The binder covers an exposed strand on a TIGR02647 family protein from Pseudomonadota, together with the loops around that strand and part of a neighbouring helix. Every structure and binding outcome described here comes from prediction, and none from experiment.

Target sequence: MPYTKDIVEELNILVRYNLATTQEGIKIHKTASPETIAATHRLFEKGLVSQDDGGYLTNLGIETAKQAQTVLDILTPA

Starting minibinder, 68 residues: PPPNLVKIYVAPRVQYDSDVLDEVYDYLVDEKGFTPDEVSEIFRKYGREKPPGEPLSIKAIDAFLAAQ

The two are predicted to dock like this:
């Protein structure tokens, strides 16, 4: 089952970034759900975000988030 | 649940400690009464206008707001 729950959580965080600029980061608040906190940590371990609680997208993170947004747009009903 | 409606917010372009950033965010929402969107705009502006290297704090953000 290639789109595991963990992967879906990570994709949902990546598409939260404003892709119109490289100048905006995000922060995951410490009171976020355990699933959101853990997913953000995994994104950091994969080298996709600059901080273990968000920060900026890395170069790899930008490309990954763009592809995630494209897939989301295509799969989202009309 | 209704409390803590926004758990993901815009990070300012300054040096910050992760726990201090959440503390400043919570202060602006809970004590100063800003909406999450207003806080994101405050953080955008603070990041543009403050010199690099100054650590973010409640004192620093209060001084910034007083100068606006």
């Amino acid at each position: 089952m290639p789109y595991t729950k963990d992967i879906v959580e990570e994709l949902n965080i990546l598409v939260r970034y404003n892709l119109a600029t490289t100048q905006e980061g995000i922060k995951i608040h410490k009171t976020a759900s355990p699933e959101t906190i853990a997913a953000t940590h995994r994104l950091f371990e994969k080298g996709l975000v600059s901080q273990d609680d968000g920060g900026y997208l890395t170069n790899l993170g930008i490309e990954t988030a763009k592809q995630a947004q494209t897939v989301l747009d295509i799969l989202t009903p009309a | 649940p209704p409390p803590n409606l926004v758990k993901i917010y815009v990070a300012p372009r300054v040096q910050y400690d992760s726990d201090v950033l959440d503390e400043v965010y919570d202060y602006l929402v809970d004590e100063k009464g800003f909406t999450p969107d207003e806080v994101s705009e405050i953080f955008r502006k603070y990041g543009r206008e403050k010199p690099p290297g100054e650590p973010l704090s409640i004192k620093a953000i209060d001084a910034f707001l007083a100068a606006q």

In the starting model, binder K7, Y9 and A11 pair backbone to backbone with target H29, K27 and G25, while binder I8 lies against target R16, I26 and I28. The binder's first helix rests across target K27 and H29, and R44 in its second helix forms a salt bridge with target E24. Each variant makes one change to the baseline, the best design so far, and is compared with it. Residues belong to the binder unless marked as the target's.

With D22Y, in the first helix, predicted affinity falls. The aspartate forms a salt bridge with target K27, contacts target H29 and hydrogen bonds to the backbone of target K30. Tyrosine is neutral and much larger, so it probably cannot fill these roles, and the variant has no reliable placement on the target.

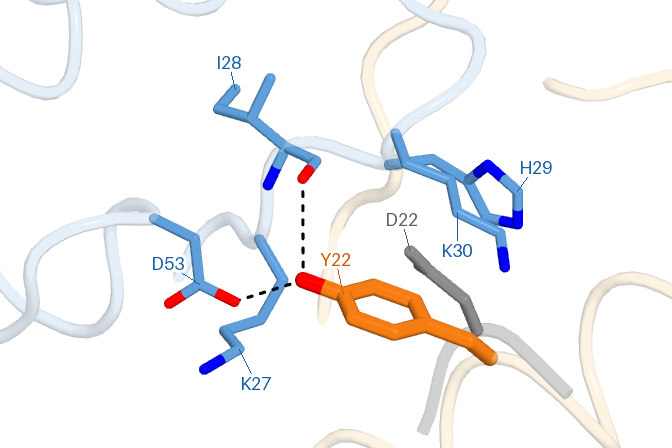
D22Y near target K27, H29 and K30, with the old side chain gray, the new one orange and target residues blue. In every panel, a dashed line is a polar contact in that particular model; some don't hold up in repeat predictions, and the text doesn't count them.

S18W, one turn earlier in the same helix, is predicted to bind worse. The serine hydrogen bonds to target D53, and replacing its small hydroxyl with a bulky ring system plausibly disrupts that bond. The modelled complex is too uncertain to assign contacts to the tryptophan.

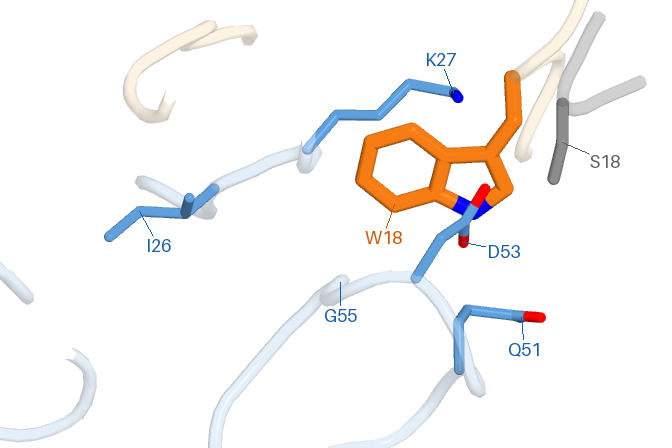
S18W beside target K27, Q51 and D53.

Changing the same serine to valine, S18V, greatly reduces predicted binding. Again no dependable binding mode emerges. Valine is far smaller than tryptophan, so bulk alone seems an unlikely explanation for both results; what the two changes share is loss of the hydroxyl that meets target D53.

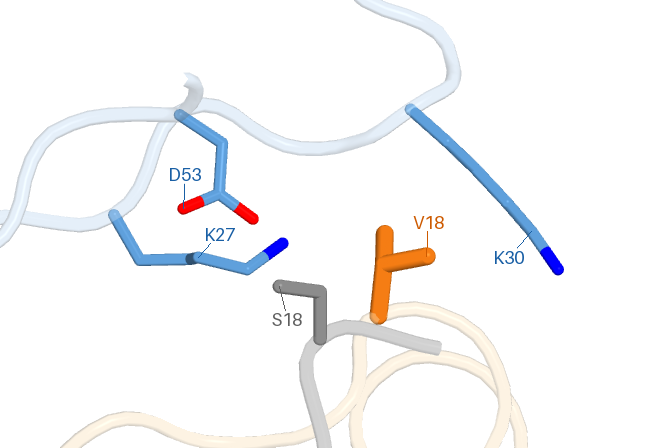
S18V laid onto the baseline's pose, with target K27, K30 and D53.

P12M, in the loop after the binder's pairing strand, leaves predicted binding about the same. Proline only grazes target Y56, whereas methionine hydrogen bonds to it through the backbone, and Y16 gains contacts with target Q51 and D53. These additions bring no clear benefit, so proline stays.

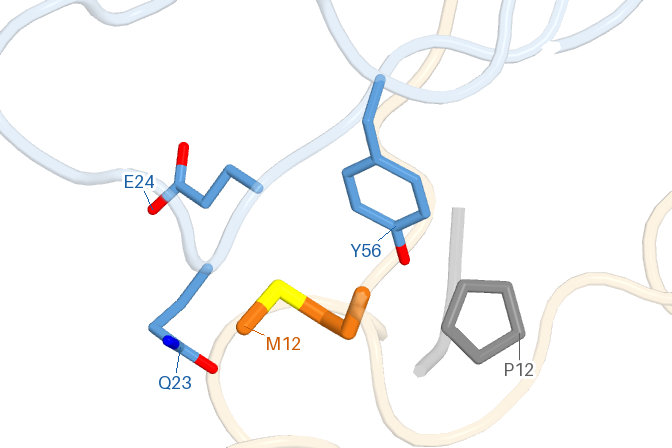
P12M with target Q23, E24 and Y56.

The D22I variant is predicted to bind worse. Isoleucine is closer to aspartate in size than tyrosine is, but its side chain can neither pair with the charge of target K27 nor hydrogen bond to target K30. Those missing abilities may be why the complex is poorly defined.

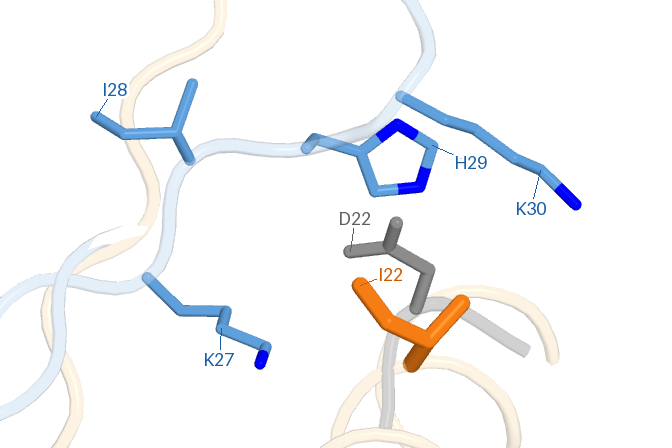
D22I beside target K27, I28, H29 and K30.

Predicted affinity falls with Y9R, on the pairing strand. Besides its backbone bond, the tyrosine rests against target K27 and H29. Arginine could in principle keep the backbone bond, but it removes the ring and brings positive charge near a lysine. Either could matter, as the variant cannot be placed with confidence.

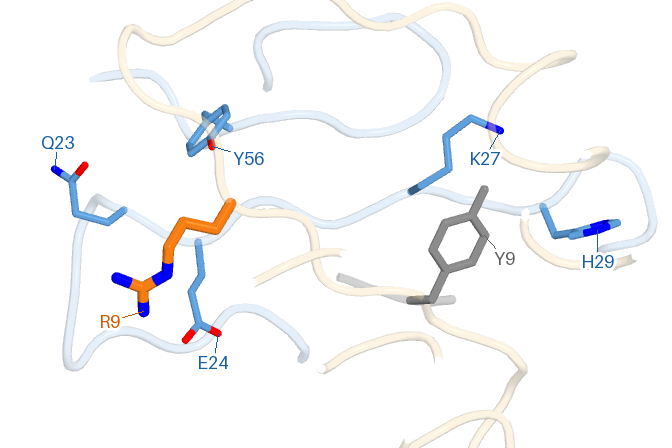
Y9R laid onto the baseline's pose, with target E24, K27 and H29.

A11P, further along the strand, reduces predicted binding. Alanine pairs with the backbone of target G25 and touches target I26; proline, which lacks an amide hydrogen, instead makes a backbone hydrogen bond to target Y56. The binder shifts, and K7 loses its pairing with target H29, suggesting that the disturbance spreads along the strand.

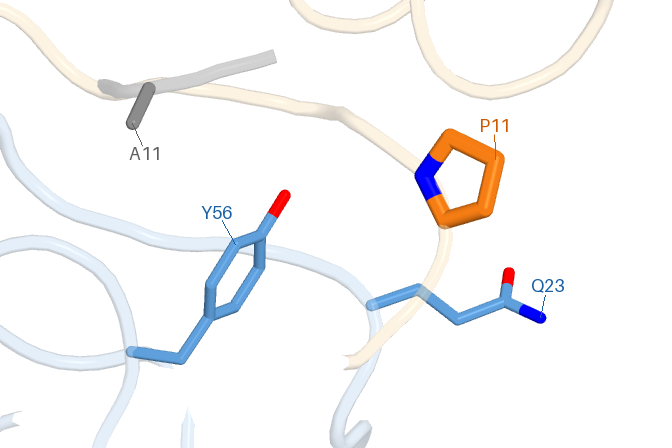
A11P with target Q23 and Y56, the old binder laid onto the new pose.

Predicted binding is essentially unchanged by V10I. This strand residue sits at the fringe of the interface, where valine brushes target E24, G25 and I26 and isoleucine brushes only the first two. The extra carbon appears to find nothing to fill, and the change is not kept.

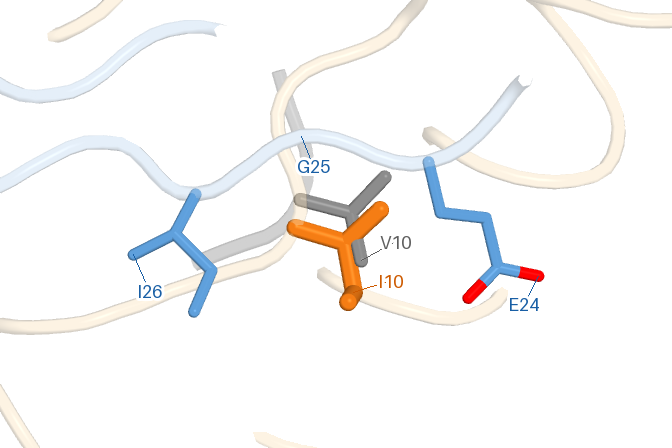
V10I alongside target E24, G25 and I26.

With D22L, predicted affinity falls sharply. Leucine resembles aspartate in shape and generally suits helices, yet the binder has no well-defined position on the target. This points to the carboxylate, with its bonds to target K27 and K30, as the feature that matters.

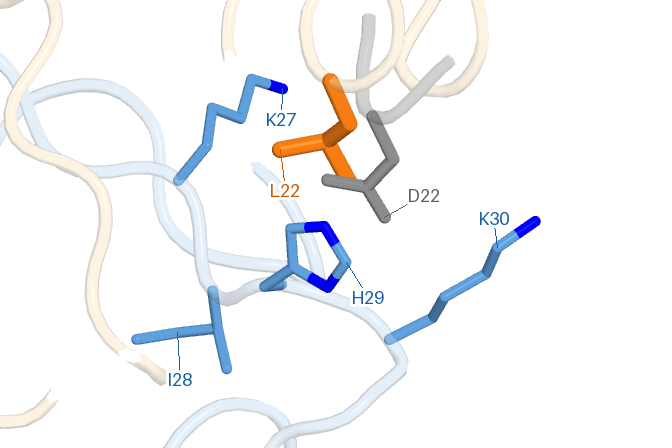
D22L near target K27, I28, H29 and K30.

P36Q, in the second helix, is predicted to bind better. Proline makes no consistent contact with the target, and glutamine only just reaches target R16, so the contacts do not explain the gain. An effect on the helix itself is possible. P36Q is carried into the baseline.

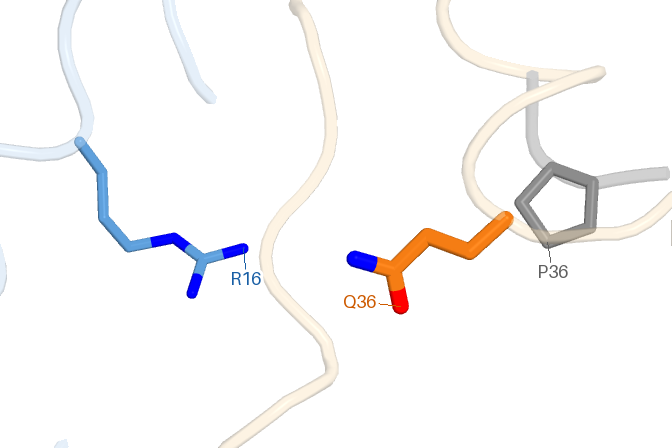
P36Q and target R16.

Y16K, in the loop leading to the first helix, lowers predicted affinity. Tyrosine lightly touches target Q51 and G55, while lysine finds no lasting partner. Although V10 gains contact with target E24, A11, P12 and R13 lose contacts with target G25, Y56 and Q23, respectively. The ring may therefore help to position the whole loop.

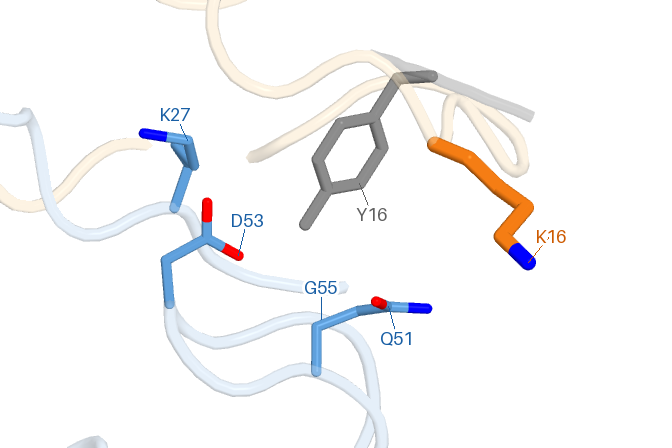
Y16K with target K27, Q51, D53 and G55.

The D22P variant is predicted to bind far worse. Proline removes the carboxylate that engages target K27 and K30 and may also distort the first helix, and no trustworthy complex results. Aromatic, aliphatic and cyclic replacements thus all fall short of aspartate.

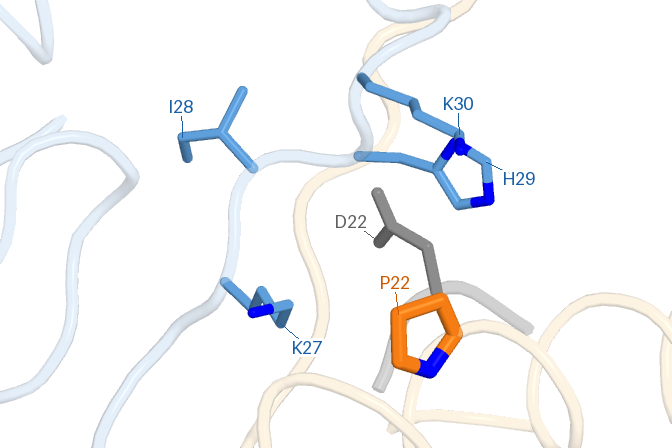
D22P next to target K27, I28, H29 and K30.

Predicted binding is reduced by N4Y, in the N-terminal loop. Asparagine has no stable contact, whereas tyrosine lies against target A32 and T36 and pairs with the backbone of target H29. The binder shifts, giving L5 new contacts while K7 loses its own pairing with target H29. The new contacts seem to displace a better arrangement.

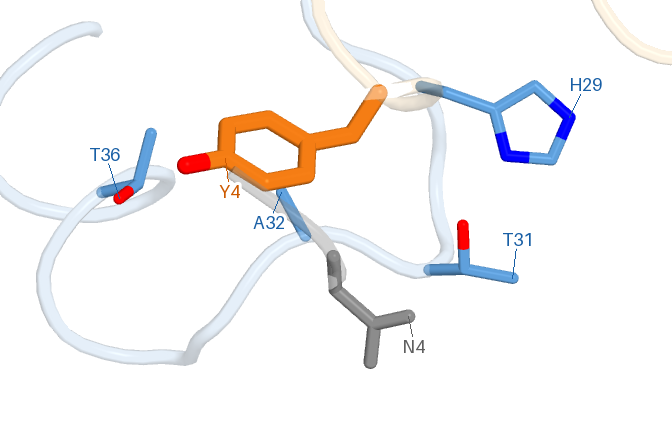
N4Y with target H29, T31, A32 and T36, the old binder laid onto the new pose.

With V14G, in the loop after the pairing strand, predicted affinity rises markedly. Valine scarcely meets target Y56, but glycine forms a backbone hydrogen bond to it. R13 gives up its contact with target Y56, while Y16 settles against target D53 and hydrogen bonds to the backbones of target I26 and D53. Glycine allows backbone angles that valine disfavors, which probably lets the loop fit more closely. V14G joins P36Q in the baseline.

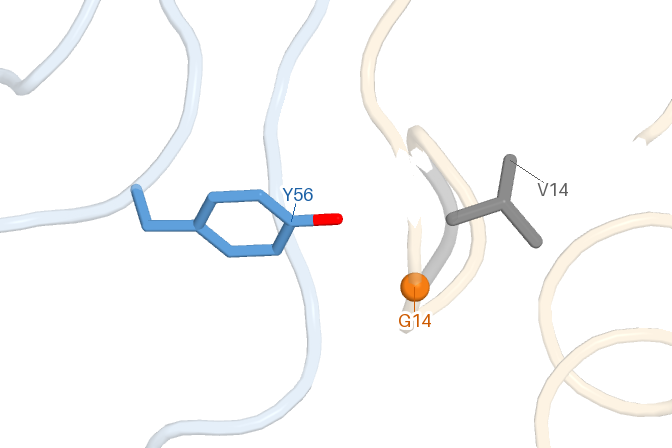
V14G and target Y56.

A11Q strongly reduces predicted binding. Glutamine keeps alanine's backbone bond to target G25 and its contacts with target G25 and I26. The losses appear at Y16, which no longer bonds to the backbones of target I26 and D53 or touches target Y56. The longer side chain may crowd the neighbouring loop.

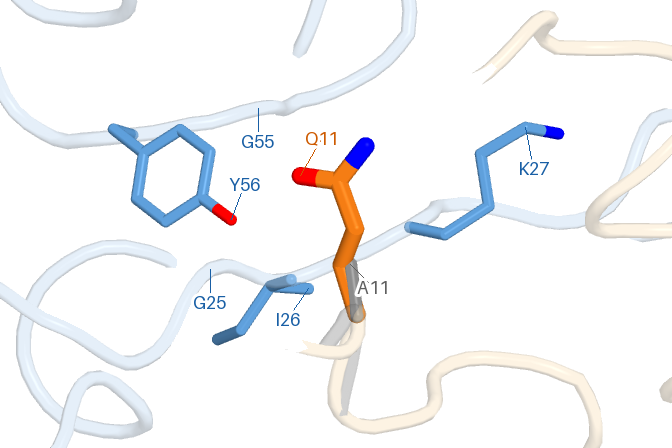
A11Q among target G25, I26, K27, G55 and Y56.

Y25W, in the first helix, makes little difference to predicted affinity. Both rings lie against target H29, and K7 gains a contact with target T31. Either aromatic side chain appears adequate here, and the baseline keeps tyrosine.

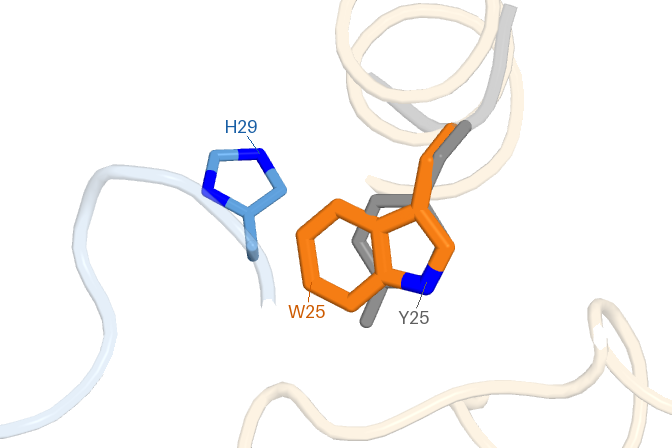
Y25W beside target H29.

Predicted binding is improved by V6D, in the loop before the pairing strand. Valine only skims target R16 and A32, whereas aspartate forms a salt bridge with target R16, and the backbone of I8 gains a hydrogen bond to the same arginine. Matching this positive charge is the likely source of the gain, and the change is kept.

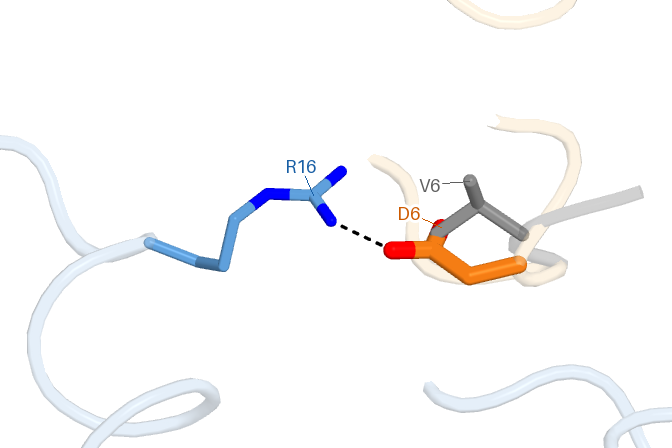
V6D and target R16.

The best design overall combines V6D, V14G and P36Q. It is predicted to bind far better than the starting design, and its interface is modelled with confidence.

Final sequence: PPPNLDKIYVAPRGQYDSDVLDEVYDYLVDEKGFTQDEVSEIFRKYGREKPPGEPLSIKAIDAFLAAQ

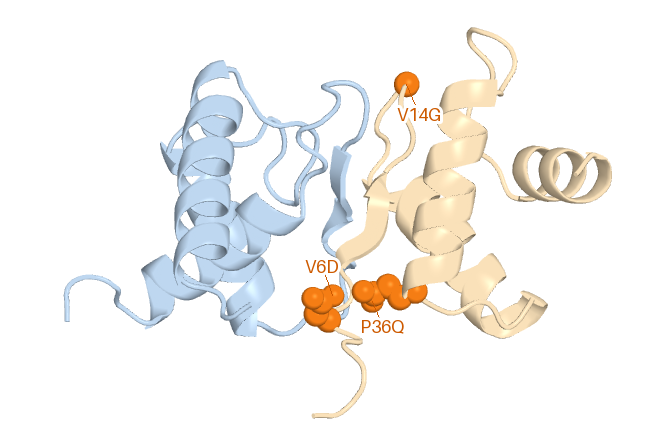
The whole final complex, with the target pale blue, the binder pale orange and the side chains that differ from the start as orange spheres.

For this target, the predictions favor a binder that pairs with the backbone of target G25, K27 and H29 through positions 11, 9 and 7. The best model has a hydrophobic I8, an aromatic Y9 and a small A11 along this strand. Around it, the predictions favor matched polar groups: aspartate at 22 for target K27 and K30, serine at 18 for target D53, and aspartate at 6 for target R16. Either tyrosine or tryptophan at 25 can cover target H29. D26 and R44 also contact the target, though they, like I8, are not varied here.

In the loop after the strand, the favored residues are glycine at 14 and tyrosine at 16, which engage target Y56 and D53, and in the second helix glutamine is preferred to proline at 36. The predictions argue against hydrophobic replacements at 18 or 22, positive residues in place of the tyrosines at 9 and 16, proline or a long side chain at 11, and added contacts near the N-terminus that cost K7 its backbone pairing.